The target was a 1,4-alpha-glucan branching enzyme from Halorubellus, or possibly one domain of it: MSRTVLPSGGQGDATTNHEAIRRWAAARDATPARAGPNAEGVLRFTFPDTDRFAAITWSEFFATFERERLAFVYEPTDDASRFYKFVDRDAV

The starting binder was a 113-residue nanobody: QVQLQESGGGLVQAGGSLRLSCAASGNILSDYIIGWYRQAPGKEREFVAAINDEGSTKYADSVKGRFTISRDNAKNTVYLQMNSLKPEDTAVYYCASLFERYWGQGTQVTVSS

The two are predicted to dock like this:
């Protein structure tokens, strides 16, 4: 069975908790977003120095997150890390 | 699923350079966060560098300023440019997809003094 590989060589943490995801984003000044110029629905975050994705509301973000049954994978020991991934909830 | 294959390792004198490649098959590499790790004889595997899908990079302190990670999505390949190599850089280097735990088989880098 596979676990997420962290840059430090440990396992990544996964969460479905909406407040935890908001806190992660707030710590990094990140805003919820979607990938692609046509808003094709893949969830992302936009950071202050990278404006590559279309901003969406947290309401839209979490509606998609729950509809597609996603989990948020992140680096638990690095408060500045921008390394994250959305995966199938069943894969964690 | 993605399969990863490292190449570009070899023997080089201290102060020299090598470029490692991590080629992906199966899935498009641009959707993955790719990292390089290394393991020297008798030591634990350690982090070297990573690049995310936005192009942001992260480096271990021991290689910062000497190594550069980059990505060529057209070739579905991630590179590790290693400059100013030192004997302590001698190791087997592995690429891995962060968070999904796909690992390559490794490529040997040997830096002679």
């Amino acid at each position: 069975m596979s676990r997420t590989v962290l840059p430090s060589g440990g396992q990544g943490d996964a969460t479905t908790n909406h407040e935890a995801i908001r806190r992660w984003a707030a710590a990094r000044d990140a805003t919820p977003a979607r990938a692609g110029p046509n808003a094709e629905g893949v969830l992302r975050f936009t950071f202050p120095d990278t404006d590559r994705f279309a901003a969406i509301t947290w309401s839209e973000f979490f509606a998609t997150f729950e509809r597609e049954r996603l989990a948020f994978v992140y680096e638990p020991t690095d408060d500045a890390s921008r390394f994250y991934k959305f995966v199938d909830r069943d894969a964690v | 699923q993605v399969q990863l294959q490292e190449s570009g390792g070899g023997l080089v004198q201290a102060g020299g350079s090598l470029r490692l490649s991590c080629a992906a098959s199966g899935n498009i590499l641009s959707d993955y966060i790719i990292g390089w790790y290394r393991q020297a004889p008798g030591k634990e595997r350690e982090f070297v560098a990573a690049i995310n899908d936005e192009g942001s990079t992260k480096y271990a302190d021991s290689v910062k300023g000497r190594f550069t990670i980059s990505r060529d999505n057209a070739k579905n390949t991630v590179y590790l440019q290693m400059n100013s190599l030192k004997p302590e850089d001698t190791a087997v280097y592995y690429c891995a997809s962060l968070f999904e735990r796909y690992w390559g088989q490794g490529t040997q880098v040997t830096v002679s003094s």

The site lay on target strands and their neighbouring loops. It combined nonpolar and aromatic residues (Leu6, Pro7, Val73, Phe83, Tyr84) with basic ones (Arg44, Arg52, Arg82, Lys85) and the acids Glu75 and Asp78. Numbering here is sequential along each chain and follows no antibody scheme. All structures were modelled and all binding effects predicted from them, not measured.

The first change, E100D, shortened Glu100 in the binder's CDR3. Its contacts were unknown because the starting design could not be placed reliably. The variant was predicted to bind more tightly and became the baseline. Asp100 lay against target Lys85 in a salt bridge, so the shorter acid may have held its charge in a better position.

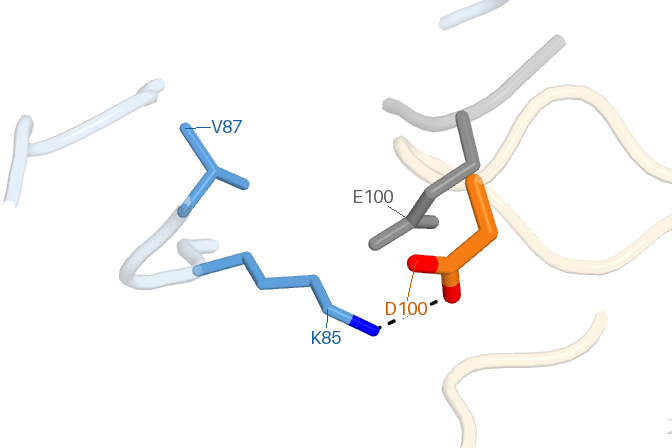
E100D beside target Lys85 and Val87, with the old side chain gray, the new one orange and target residues blue. Each close-up shows one of several predicted models, with close polar atoms joined by dashes; the text follows the consensus of the predictions, so the two can differ.

D53Y replaced a CDR2 aspartate that formed a salt bridge with target Arg44 and a backbone hydrogen bond with target Arg52. The modelled interaction lost much of its strength, and the baseline stood. No dependable pose emerged. Tyrosine probably removed a useful negative charge while adding bulk near the arginines.

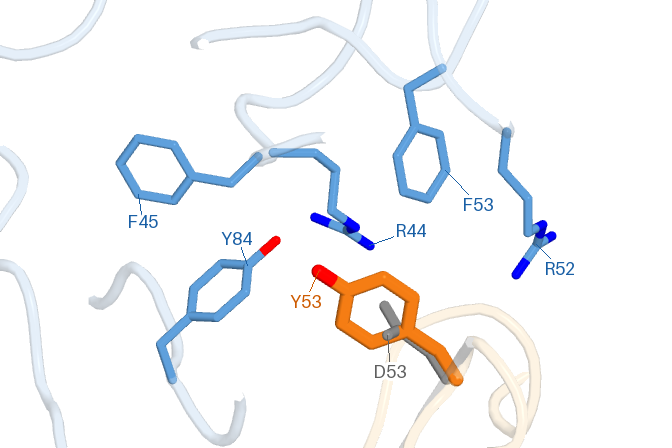
D53Y laid onto the baseline pose, near target Arg44, Arg52 and Phe53.

K58F changed a CDR2 lysine that paired with target Glu75 and Asp78 and rested against target Pro7 and Phe83. With this change, predicted affinity fell sharply, so Lys58 stayed. The variant could not be placed with confidence. A ring might replace the lysine's nonpolar contact, but the loss of both salt bridges probably outweighed that.

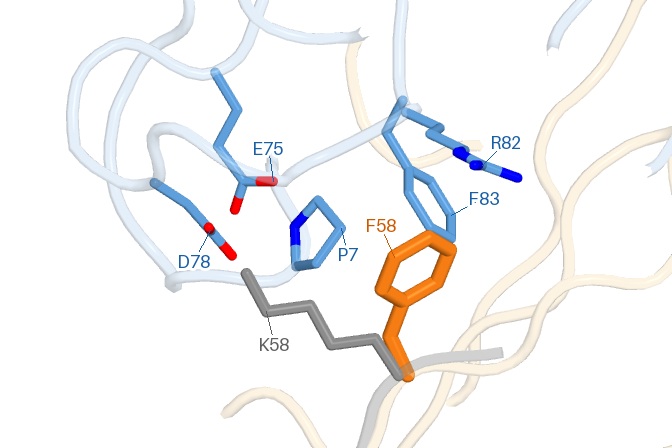
K58F laid onto the baseline pose, near target Glu75, Asp78 and Phe83.

F99N put a small polar residue in CDR3, where Phe99 touched target Thr4, Leu6, Val73, Phe83, Tyr84 and Lys85. Relative to the baseline, computed binding deteriorated, and the change was dropped. The new pose was uncertain, but asparagine seemed poorly suited to covering this largely nonpolar patch.

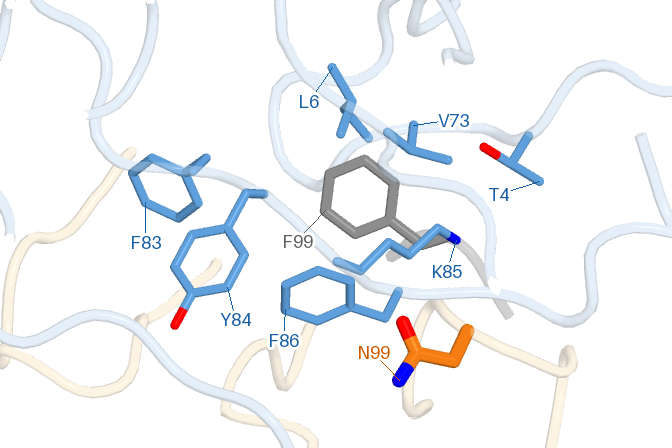
F99N among target Leu6, Val73, Phe83, Tyr84 and Lys85.

Y32D replaced a CDR1 tyrosine that only grazed target Lys85. After this change, the binder was expected to bind far more loosely, and Tyr32 was kept. There was no reliable pose, and the faint original contact did not explain so large a loss. The ring may have supported the binder's own loops.

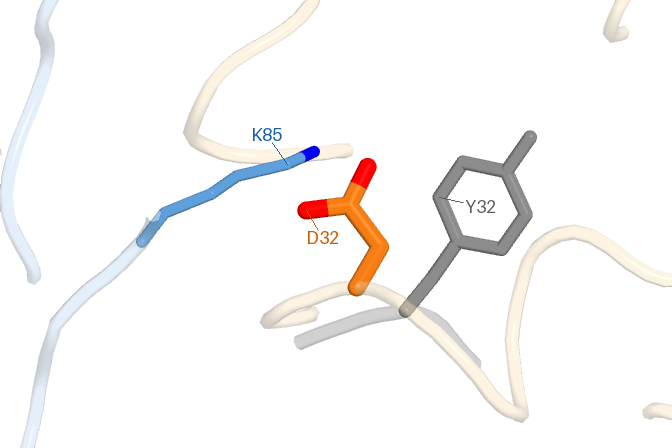
Y32D beside target Lys85.

The binder was next altered by E54I, at a CDR2 glutamate lying against target Phe47, Arg52 and Phe53. Its predicted grip stayed about the same, and the baseline was retained. Ile54 kept both phenylalanine contacts and lost the arginine, which suggested that this position did not need a charge.

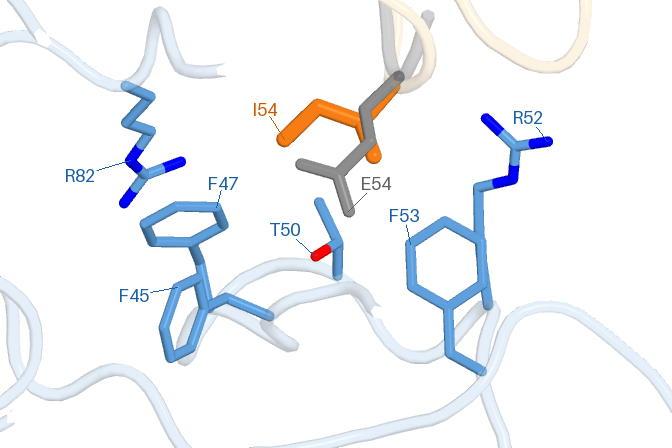
E54I near target Phe47, Thr50, Arg52 and Phe53.

S56A/K58D/R101H spanned CDR2 and CDR3. Ser56 had brushed target Arg82 and Phe83, Lys58 had bridged target Glu75 and Asp78, and Arg101 had touched target Ser2 and Arg3. The complex was predicted to hold together less tightly than the baseline's, and the variant was set aside. It gave no trustworthy pose. Placing Asp58 near two target acids was a plausible cause, although the three changes could not be separated.

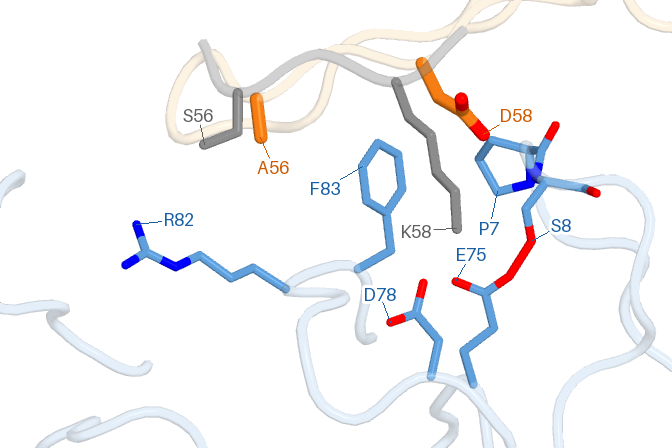
K58D and S56A near target Glu75, Asp78, Arg82 and Phe83.

L29I/E54I/L98Y made a change in each CDR. Leu29 had no consistent partner, Glu54 lay against target Phe47, Arg52 and Phe53, and Leu98 touched target Pro7 and Phe83. The modelled interaction gained strength, and all three changes entered the baseline. In a shifted pose, Tyr98 hydrogen-bonded to target Glu75 and packed against it and Phe83. Ile54 kept the old partners, and Ile29 still had none. Binder Phe99 also reached Glu75, while binder Tyr37 and Lys58 left target Val5 and Pro7, respectively. Since E54I alone had been neutral, Tyr98 was the likeliest contributor, but no variant isolated it.

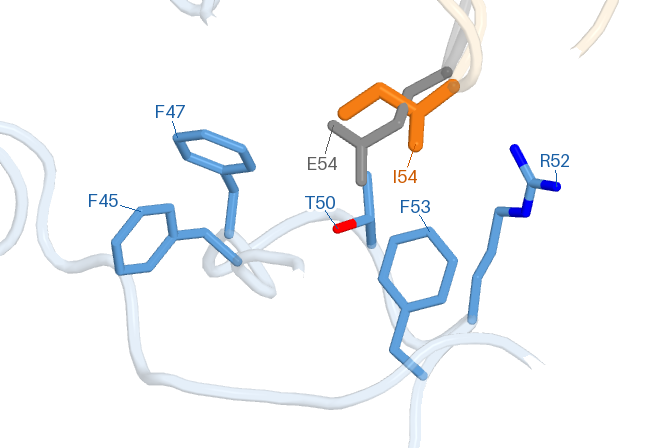
E54I beside target Phe45, Phe47, Arg52 and Phe53.

S56D put an acid in CDR2, where serine made only glancing contact with target Arg82 and Phe83. With it, predicted affinity rose, and this variant became the baseline. Asp56 formed a salt bridge with Arg82, probably exploiting a charge that serine had left unpaired. Elsewhere, binder Asp31 paired with target Lys85, and binder Tyr32 gained contact with target Arg44 and a hydrogen bond to the backbone of target Tyr84. Binder Ile54 lost touch with target Phe53.

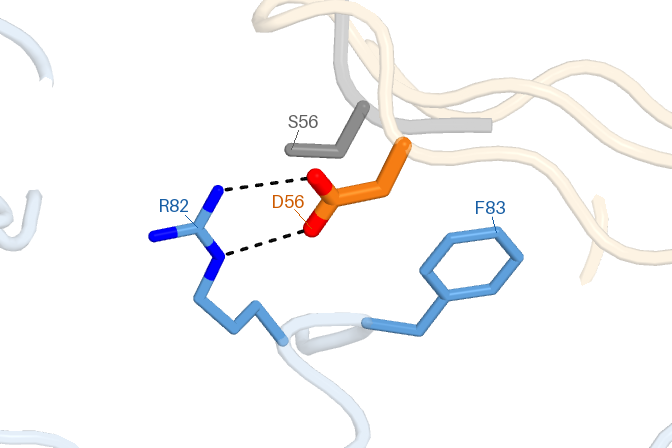
S56D beside target Arg82 and Phe83.

Y32F/K58I/S97Q again involved all three CDRs. Tyr32 had touched target Arg44 and Tyr84 and hydrogen-bonded to the latter's backbone, Lys58 had engaged target Glu75, Asp78 and Phe83, and Ser97 had skimmed target Lys85. Predicted binding deteriorated, leaving the baseline in place. Phe32 made no lasting contact, Ile58 kept only Phe83, and Gln97 still scarcely reached Lys85, which lost its bridge to binder Asp31. The missing charge at position 58 fitted the K58F result, though the other changes may have contributed.

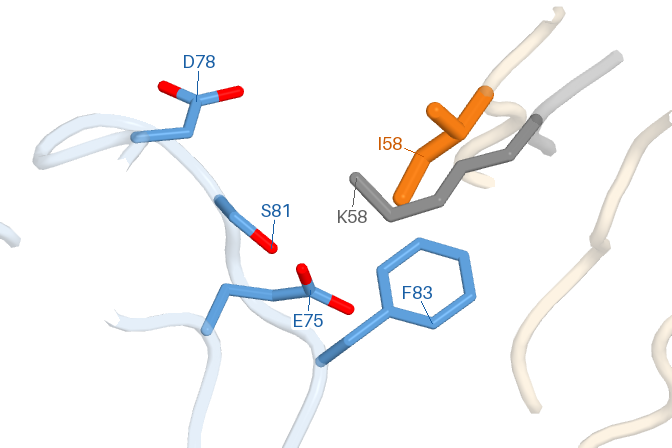
K58I near target Glu75, Asp78, Ser81 and Phe83.

A50F enlarged a CDR2 alanine that sat against target Phe83. Afterwards the binder was expected to bind much more loosely, so Ala50 remained. No convincing pose was found. The large ring probably crowded the space that Phe83 occupied.

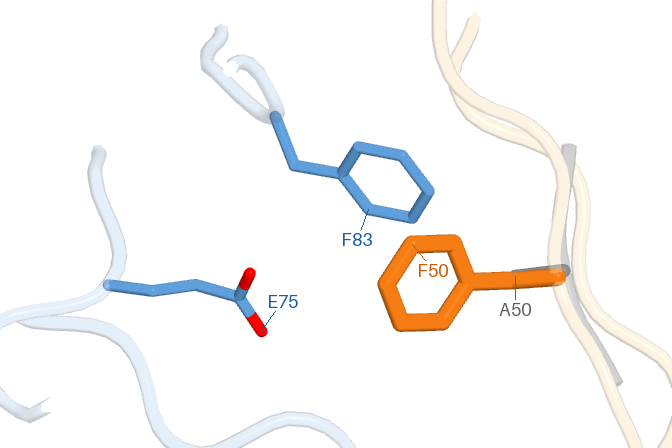
A50F laid onto the baseline pose, beside target Glu75 and Phe83.

The binder was then altered by I33Y/Y98F/R101S. Ile33 in CDR1 had touched target Phe83 and Tyr84, Tyr98 had met target Gly10, Glu75 and Phe83, and Arg101 had rested on target Pro7. The computed grip loosened greatly, and none of these changes was kept. The pose moved, with Tyr33 contacting Tyr84 and its backbone but not Phe83, Phe98 lying on Pro7, and Ser101 lacking a steady partner. Binder Asp31 and Tyr32 also lost contacts. Reduced cover over Phe83 and removal of the hydroxyl that bonded to Glu75 may both have mattered.

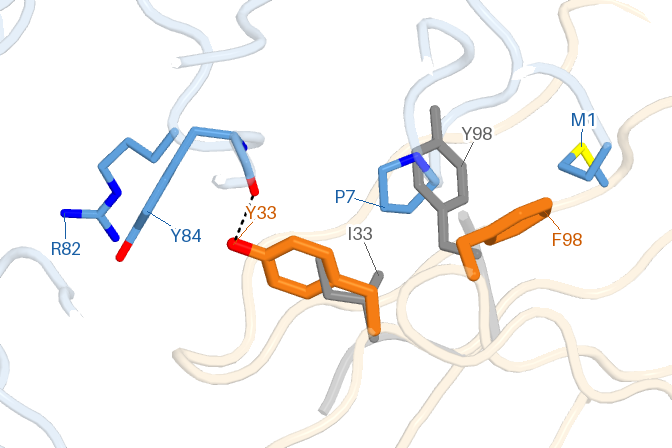
Y98F and I33Y near target Pro7, Arg82 and Tyr84, with the old binder laid onto the new pose.

Y32W/A50V/Y98T changed the tyrosine beside target Arg44 and Tyr84, the alanine on target Phe83, and the tyrosine bonded to target Glu75. The complex was predicted to be far less tight, and the baseline stood. Trp32 hardly reached Arg44, Val50 touched target Pro7 and Phe83, and Thr98 met only Pro7. As the pose shifted, binder framework residues Tyr37 and Phe47 also engaged Pro7, while binder Phe99 lost target Tyr74, Glu75 and Phe83. The new contacts apparently could not repay the disruption of CDR3, though no single change could be blamed.

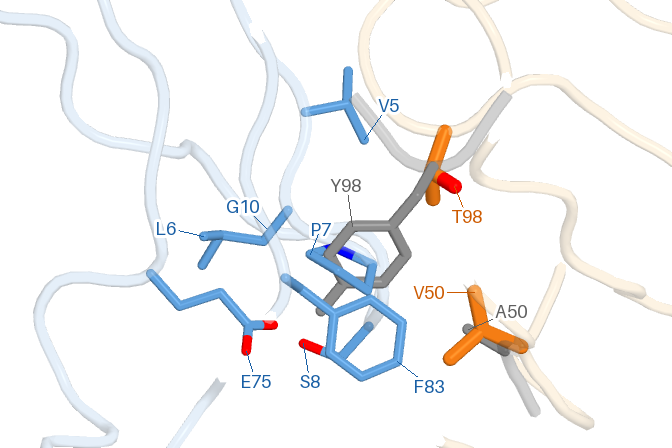
Y98T and A50V near target Pro7, Gly10, Glu75 and Phe83.

I29R introduced a charge in CDR1, where Ile29 by then touched target Val42. The modelled interaction roughly kept the baseline's strength, and the change was not adopted. Arg29 retained Val42 and added a backbone hydrogen bond with target Arg44, while binder Tyr32 lost its hold on target Arg44 and Tyr84. Either these effects cancelled or those Tyr32 contacts counted for little.

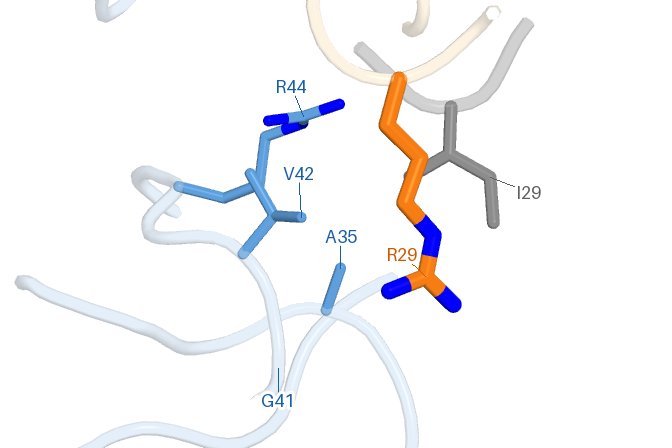
I29R near target Ala35, Gly41, Val42 and Arg44.

S30P placed proline in CDR1, at a serine that lightly touched target Lys85. With it, predicted affinity stayed about where it was, as did the baseline. Pro30 grazed target Arg44, binder Asp31 switched its salt bridge from Lys85 to Arg44, and binder Ile54 reached target Arg82. Binder Tyr32 lost its Arg44 contact and its hydrogen bond. This loop seemed able to exchange partners at little cost.

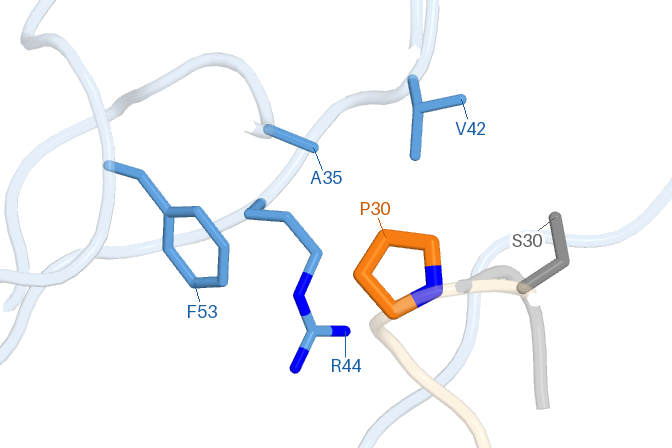
S30P near target Val42, Arg44 and Phe53, with the old binder laid onto the new pose.

F99L replaced the CDR3 ring that contacted target Leu6, Val73, Tyr74, Glu75, Phe83, Tyr84 and Lys85. Computed binding deteriorated relative to the baseline, and Phe99 was retained. In a shifted pose, Leu99 touched only Val73. Binder Ser30 and Asp31 gained hydrogen bonds to target Arg52 and Arg44, respectively, while earlier Asp31 and Tyr32 contacts disappeared. Together with F99N, this suggested that the patch needed the breadth of a ring as well as hydrophobicity.

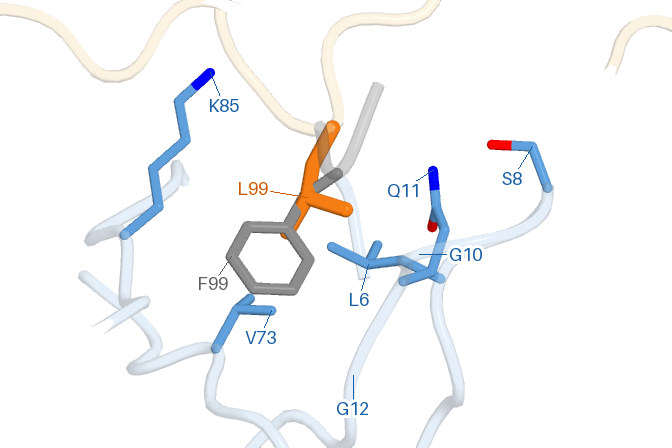
F99L near target Leu6, Val73 and Lys85.

The best design overall was L29I/E54I/S56D/L98Y/E100D. It was predicted to bind far better than the start, with moderate confidence in its modelled interface. Its sequence was: QVQLQESGGGLVQAGGSLRLSCAASGNIISDYIIGWYRQAPGKEREFVAAINDIGDTKYADSVKGRFTISRDNAKNTVYLQMNSLKPEDTAVYYCASYFDRYWGQGTQVTVSS

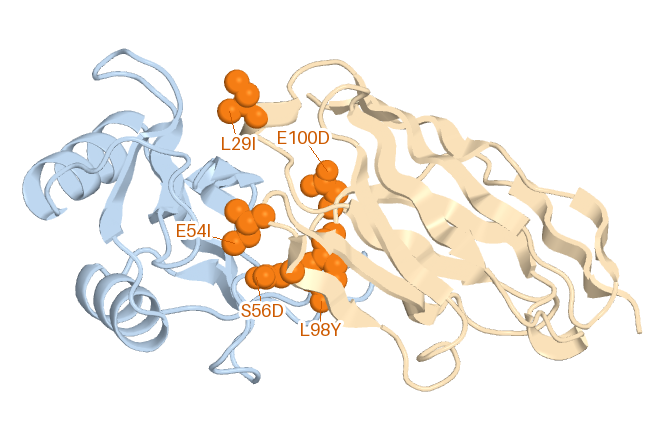
The final complex, with the target pale blue, the binder pale orange and the side chains that differ from the start as orange spheres.

The predictions favored a binder that fitted closely around target Phe83 and matched the charges nearby. At the centre, they preferred a broad aromatic ring at binder position 99 and a small side chain at position 50. Binder Ile33 and Tyr98 added to that packing, with the tyrosine also bonding to target Glu75, although the evidence for both came only from combined changes.

Around this core, the predictions favored aspartate at binder position 53 for target Arg44 and Arg52, at 56 for target Arg82, and at 100 for target Lys85. Binder position 58 was best served by lysine, facing target Glu75 and Asp78. Tyrosine was preferred at binder position 32 for reasons its contacts did not fully explain, whereas positions 29, 30 and 54 tolerated the substitutions tried. The changes to avoid, on these predictions, were removing the charge at 53 or 58, adding a bulky ring at 50, putting an acid at 32, and trading Phe99 for a smaller side chain.